A phenylalanine on a strand of dynein light chain from Oligohymenophorea lay against the loops of an antibody Fv, beside a target helix rich in charged side chains. Every structure and binding effect described here was predicted by computation, not measured.

Target sequence: MASNQQQKEDPKEQQQQYKTFMGARVLWPPECADDILEGAIRETQDALKKFEIAREGQKIAEHLKKYMDDHFDPYWHVFFGKNFGCQAVHNKNRFIYFYIEKTAFLMYQTQ

Starting antibody: VH: EVQLVQSGAEVKKPGSSVKVSCKASGGTSIYGIVSWVRQAPGQGLEWMGAIDTFDDDTNYAQKFQGRVTITADESTSTAYMELSSLRSEDTAVYYCARQEHLVPGVTYWGQGTLVTVSS VL: NFMLTQPHSVSESPGKTVTISCTRSSGKIRILLLQWYQQRPGSAPTTVIYEGSKRPSGVPDRFSGSIDSSSNSASLTISGLKTEDEADYYCQSQEMFSYNLIFGGGTKLTVL

Predicted starting complex, target first:
């Protein structure tokens, strides 16, 4: 599970909490503007209906990156999977991490 | 063709409990977010609570907190709503409503279960 | 939480167009969290509009939905009214991180 850098420095509790938005479990509190987060989740759900994640993962990642760059300014990076770690530097309020069922989706914007 | 089939009508006395079932059939599953919504005679729709069957996370309307319990059994594709300490004002049609995770705005409704509470 | 306000009833003649409003009391109305249901007498509700303007399969294109941000409201428009459209109509929304479905009070549509 990916987490942002600040949460790893609190030894008392690397507890991560999630809240559900329309079938997605979003890392709480979100470090992303509401309209961007909403768009990312809905477009991911639409992509998962159009493409088979087990066979067409690259198409999903390309679609989501293009969507995020086109609608919310570049440069976005998109990752998804079941088991991965992540450490990244990103623009303020431009870090998205949510699950749809057992698949984690991580998106963040850099310059 | 999505079908949610609910258990039959019930007549209950004040102070008792009722448990209504909601079973997915027709090649669908109960998987997703299942809400329970009731409608008293001549009245509008009132949300009672929901369960996300992925992790059994539940949430209840404050009005029903402490009286309602919502559960799901994925092996039988069935969700349940139990309402205790029934009163006459609990007389209503009780609906289950399911939304899948990828298209959460599209709601599939059960046929409704009339629960009559009379003394 | 917020409230959704609908007119209690509307009526119109067959073949004409009717619009049913749904106004949110506080916070901004969000198109992706806005649904419309039709309920015929004795029947369960069915979805006629989801995410503010989308139609499920099988719903005729004479049903349409829209959002007006300036009035913080949604509208269900039914053109070419038919007698079978006579029903109660409910709007529904929710807060972004809540399971709580908030329903409007319902609008009885009479087709005369």

Antibody residues are marked HC (heavy chain) or LC (light chain) and numbered sequentially along each chain; unmarked residues belong to the target. Each variant was made from, and compared with, the current lead, initially the starting antibody.

Tyrosine in place of LC Arg30, with aspartate in place of LC Glu51, was predicted to diminish binding. The arginine, in CDR-L1, had formed a salt bridge with Glu38, whereas the neutral tyrosine only grazed Glu38 and Phe21. The shorter aspartate, in CDR-L2, kept a salt bridge to Arg42 but no longer packed against it. Either loss could have contributed.

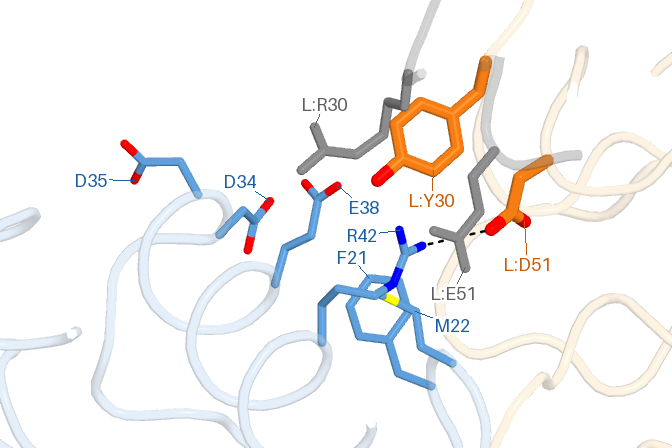
Tyrosine replaces LC Arg30 and aspartate replaces LC Glu51 near Phe21, Glu38 and Arg42, with old side chains gray, new ones orange and target residues blue. Dashes in these pictures mark polar contacts in a single prediction; the text follows the consensus of the predictions, so the two can differ.

Lysine in place of HC Leu102, alanine in place of HC Pro104 and glutamate in place of LC Tyr99 were predicted to diminish binding sharply. In CDR-H3, the leucine had rested against Gln45, Leu48 and Lys49, and the proline against Met22; in CDR-L3, the tyrosine had hydrogen-bonded to Thr20. New charges may have suited these packed positions poorly, but no reliable complex emerged.

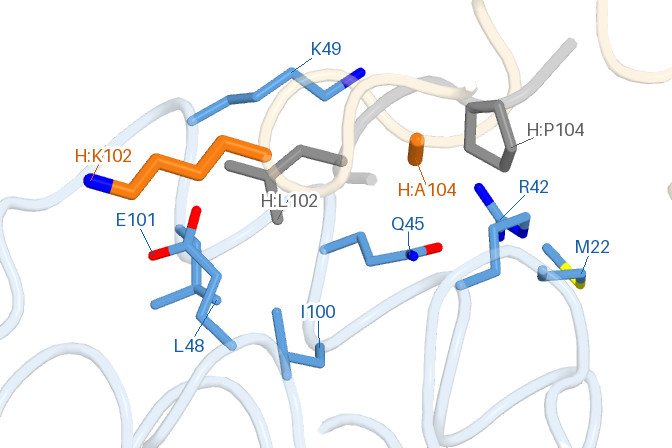
Lysine replaces HC Leu102 and alanine replaces HC Pro104 near Met22, Gln45, Leu48 and Lys49.

With alanine in place of HC Pro104 and lysine in place of LC Met96, predicted binding fell steeply. The methionine, in CDR-L3, had lain across Phe21, Asp34 and Glu38. Lysine might have paired with those acids, but the variant could not be placed with confidence, and the two replacements' effects could not be separated.

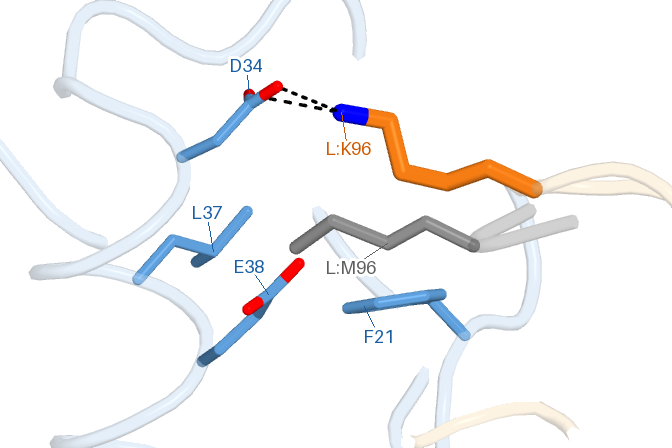
Lysine replaces LC Met96 near Phe21, Asp34, Leu37 and Glu38.

Asparagine in place of LC Arg30 and phenylalanine in place of LC Leu33 diminished predicted binding. Asparagine gave up the Glu38 salt bridge, while phenylalanine kept the leucine's contact with Phe21 but missed Met22. Several CDR-H3 contacts also disappeared, and new salt bridges from HC Asp52 and HC Asp55 to Arg25 apparently did not compensate.

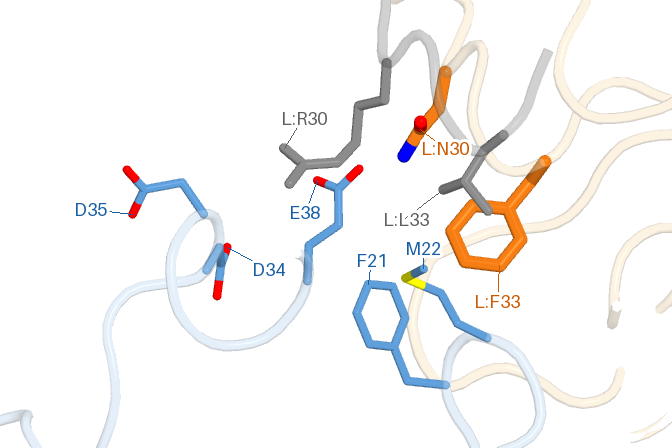
Asparagine replaces LC Arg30 and phenylalanine replaces LC Leu33 near Phe21, Met22 and Glu38.

A variant with lysine in place of HC Tyr31 and tyrosine in place of LC Leu32 was predicted to bind far more weakly. HC Tyr31, in CDR-H1, had touched Glu101, and the leucine had fitted against Glu38 and Arg42. A ring may have crowded the helix, although the new arrangement was too uncertain to tell.

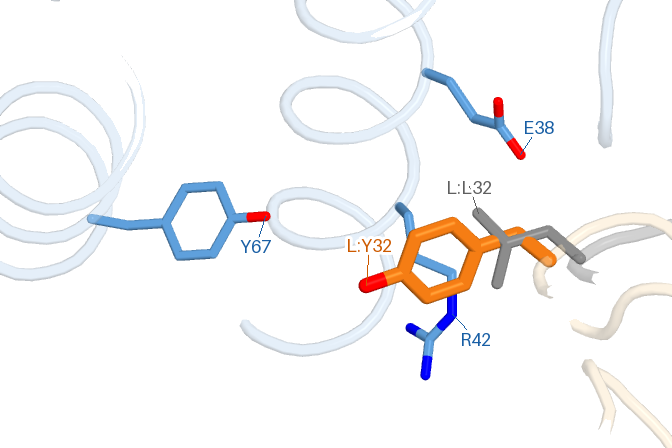
Tyrosine replaces LC Leu32 near Glu38, Arg42 and Tyr67.

Glycine in place of HC Asp56, together with phenylalanine in place of LC Met96, greatly diminished predicted binding. The aspartate, in CDR-H2, had made no lasting contact, so one plausible cause was that a rigid ring could not follow Phe21, Asp34 and Glu38 as flexible methionine had. There was no dependable structure to confirm this.

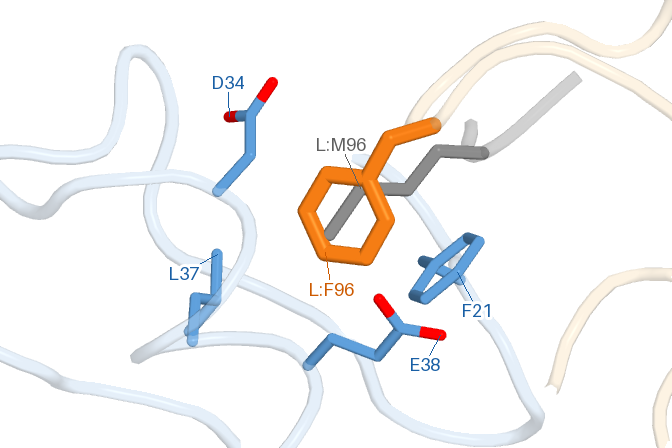
Phenylalanine replaces LC Met96 near Phe21, Asp34, Leu37 and Glu38.

Lysine in place of LC Leu32 and aspartate in place of LC Leu33 were predicted to diminish binding severely. These adjacent leucines had covered Glu38, Arg42, Phe21 and Met22. No clear binding mode remained, perhaps because burying a charge against nonpolar Phe21 and Met22 would strip it of water without supplying a partner.

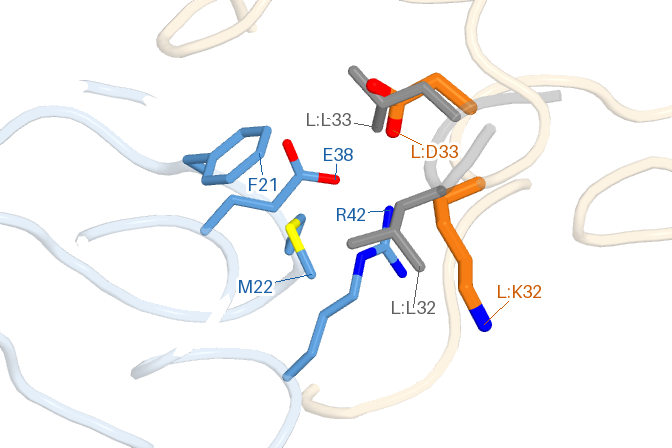
Lysine replaces LC Leu32 and aspartate replaces LC Leu33 near Phe21, Met22, Glu38 and Arg42.

Threonine in place of HC Leu102, asparagine in place of LC Arg30 and leucine in place of LC Tyr99 brought a large drop in predicted binding. The new contacts could not be established, but the replacements shortened the side chain facing Leu48, removed the charge facing Glu38 and took away a hydroxyl near Thr20.

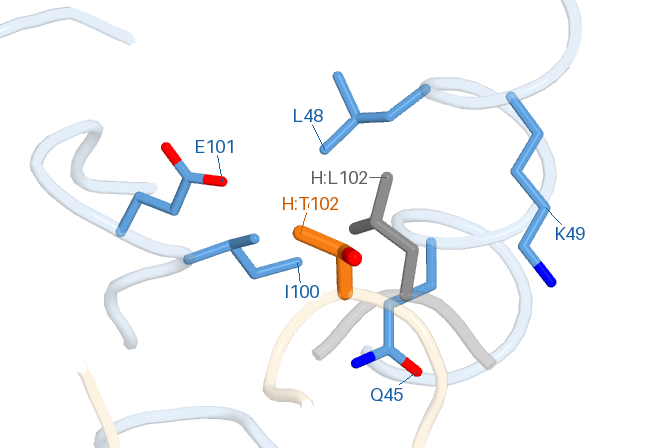
Threonine replaces HC Leu102 near Gln45, Leu48 and Lys49.

Another variant carried histidine in place of HC Leu102, asparagine in place of LC Arg30 and lysine in place of LC Leu32, and was predicted to diminish binding greatly. All three original residues had engaged the helix. Trading two leucines for polar side chains while removing the arginine may have undermined that grip; the antibody's position was left in doubt.

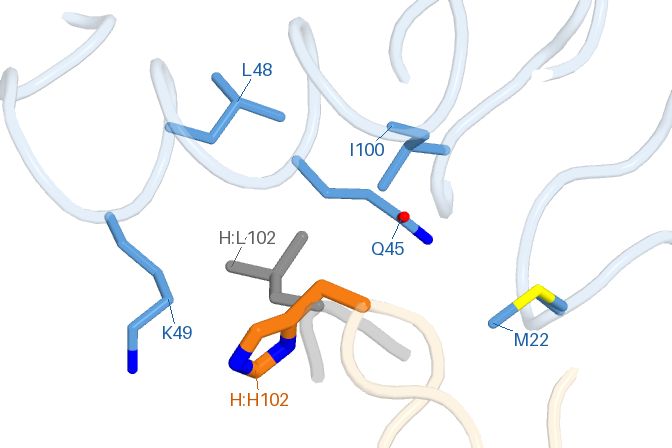
Histidine replaces HC Leu102 near Gln45, Leu48 and Lys49, with the variant laid onto the earlier design's pose.

With asparagine in place of HC Leu102 and tryptophan in place of LC Leu32, binding was predicted to be much weaker. Asparagine offered Leu48 less nonpolar surface, and tryptophan may have been too bulky beside Glu38 and Arg42. Without a trustworthy complex, both explanations remained conjecture.

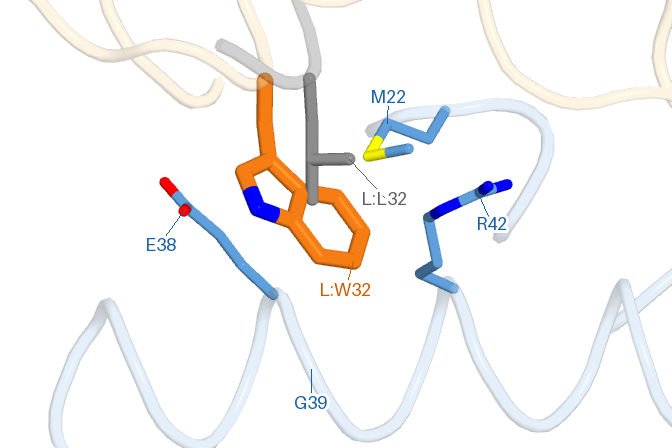
Tryptophan replaces LC Leu32 near Met22, Glu38, Gly39 and Arg42.

Glycine in place of HC Asp56, arginine in place of LC Met96 and isoleucine in place of LC Tyr99 left predicted binding about the same. The long, flexible arginine still lay against Phe21 and added salt bridges to Asp34 and Glu38. Isoleucine touched Thr20 without the tyrosine's hydrogen bond, and some contacts with Met22, Arg42 and Glu101 lapsed elsewhere, so gains and losses may have cancelled.

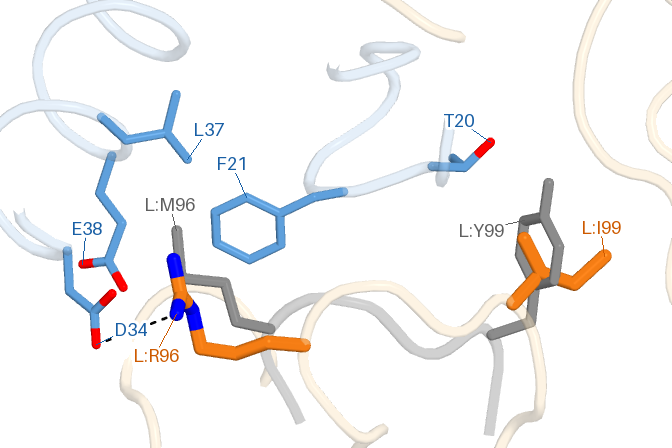
Arginine replaces LC Met96 and isoleucine replaces LC Tyr99 near Thr20, Phe21, Asp34 and Glu38.

Glycine in place of HC Asp56 and methionine in place of LC Leu33 made little difference to predicted binding. Methionine, similarly nonpolar, preserved the contacts with Phe21 and Met22, and glycine made no steady contact. That glycine was tolerated twice suggested that LC Phe96 had caused the earlier drop. The starting antibody remained the current lead.

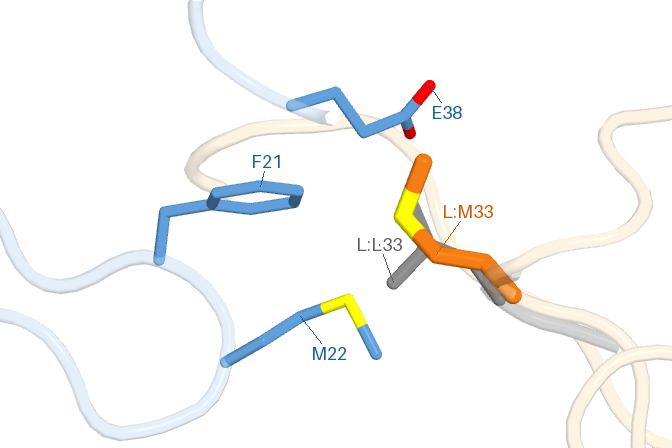
Methionine replaces LC Leu33 near Phe21, Met22 and Glu38.

Isoleucine in place of HC Phe54 and proline in place of LC Tyr99 were predicted to boost binding. Isoleucine met Glu101 and Lys102 as the ring had, while proline lost hold of Thr20. Nearby, LC Phe97 gained Pro30 and Leu37, although contacts with Met22, Glu38 and Glu101 were lost elsewhere. Proline may have shaped CDR-L3 favorably, but neither replacement was tested alone. Both were carried into the current lead.

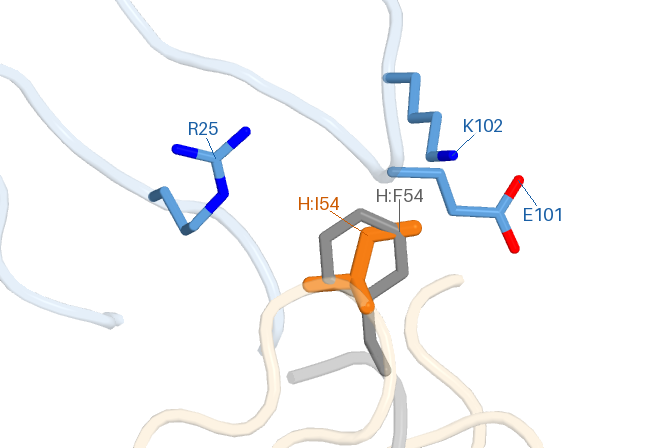
Isoleucine replaces HC Phe54 near Arg25, Glu101 and Lys102.

Serine in place of HC Ile30, phenylalanine in place of HC Val103 and methionine in place of LC Leu33 boosted predicted binding. Each inherited its predecessor's partners: none for serine, Lys49 for phenylalanine and Phe21 for methionine. Flanking the serine, however, HC Ser29 and HC Tyr31 gained hydrogen bonds to Glu101 and Lys102, respectively. These may have outweighed packing lost between HC Leu102 and Lys49 and between LC Met96 and Leu37. This variant became the current lead.

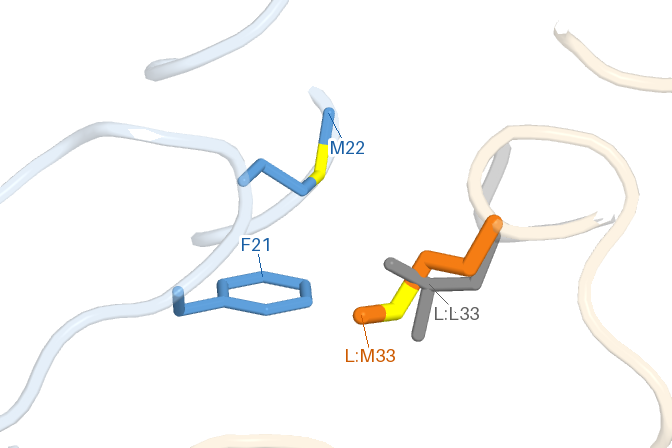
Methionine replaces LC Leu33 near Phe21 and Met22.

With glutamate in place of LC Gln94 and arginine in place of LC Asn100, predicted binding rose. Neither position touched the target consistently, before or after. Between them, though, LC Phe97 and LC Ser98 formed main-chain hydrogen bonds with the backbone of Thr20, suggesting that the opposite charges helped organize CDR-L3. HC Asp55 also gained a salt bridge to Arg25, while LC Phe97 let go of Val26. Both replacements joined the current lead.

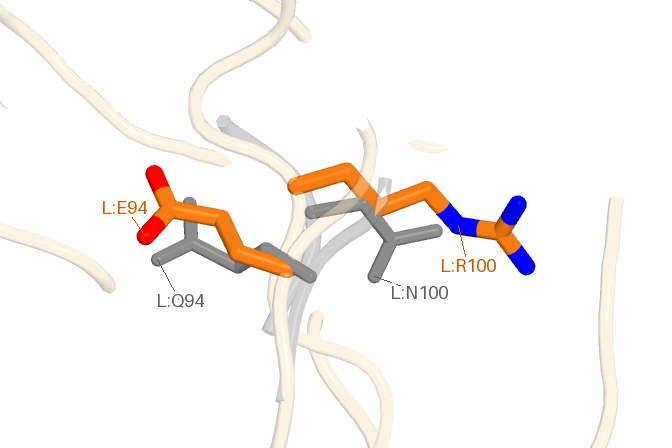
Glutamate replaces LC Gln94 and arginine replaces LC Asn100, with no target residue close enough to be drawn.

Glycine in place of HC Pro104 and leucine in place of LC Pro99 were predicted to diminish binding sharply. HC Pro104 had nestled against Met22 and Gln45, whereas glycine merely brushed Arg42 and Lys49, and the salt bridge from HC Asp55 to Arg25 vanished. Leucine kept the Thr20 contact that LC Pro99 had by then acquired. Lost CDR-H3 packing was a likely cause, although removing either proline could have loosened its loop.

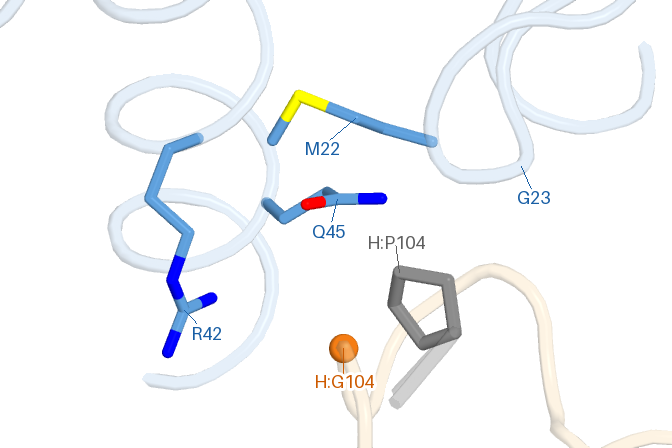
Glycine replaces HC Pro104 near Met22, Gly23, Arg42 and Gln45.

The best design therefore combined HC Ser30, HC Ile54 and HC Phe103 with LC Met33, LC Glu94, LC Pro99 and LC Arg100. Its interface was modelled with confidence, and it was predicted to bind far better than the starting antibody.

Final antibody: VH: EVQLVQSGAEVKKPGSSVKVSCKASGGTSSYGIVSWVRQAPGQGLEWMGAIDTIDDDTNYAQKFQGRVTITADESTSTAYMELSSLRSEDTAVYYCARQEHLFPGVTYWGQGTLVTVSS VL: NFMLTQPHSVSESPGKTVTISCTRSSGKIRILMLQWYQQRPGSAPTTVIYEGSKRPSGVPDRFSGSIDSSSNSASLTISGLKTEDEADYYCQSEEMFSPRLIFGGGTKLTVL

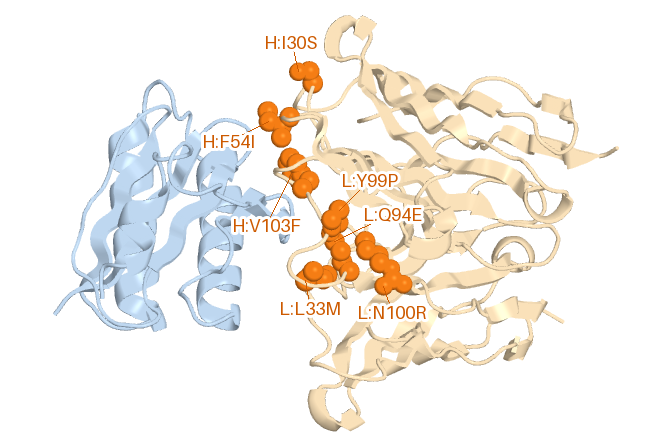
The whole final complex is shown with the target pale blue, the antibody pale orange and the side chains that differ from the start as orange spheres.

Against this target, the predictions favored a nonpolar core: leucine or methionine at LC position 33 against Phe21 and Met22, HC Pro104 against Met22, and LC Leu32 and HC Leu102 along the helix. LC position 96 suited a long, flexible side chain, methionine or arginine, next to the aromatic LC Phe97, which spanned Phe21, Trp28, Pro30 and Leu37. Around this core they favored complementary polar groups: LC Arg30 facing Asp35 and Glu38, LC Glu51 facing Arg42, HC Asp55 facing Arg25, and hydrogen bonds from CDR-H1 to Glu101 and Lys102 and from the CDR-L3 backbone to Thr20. Loop positions outside the contact surface mattered too.

The predictions disfavored variants that made HC position 102 polar, removed HC Pro104 or LC Arg30, put a charge or aromatic ring at LC position 32 or 33, or placed phenylalanine at LC position 96. Because replacements always came in groups, each of these preferences remained an inference.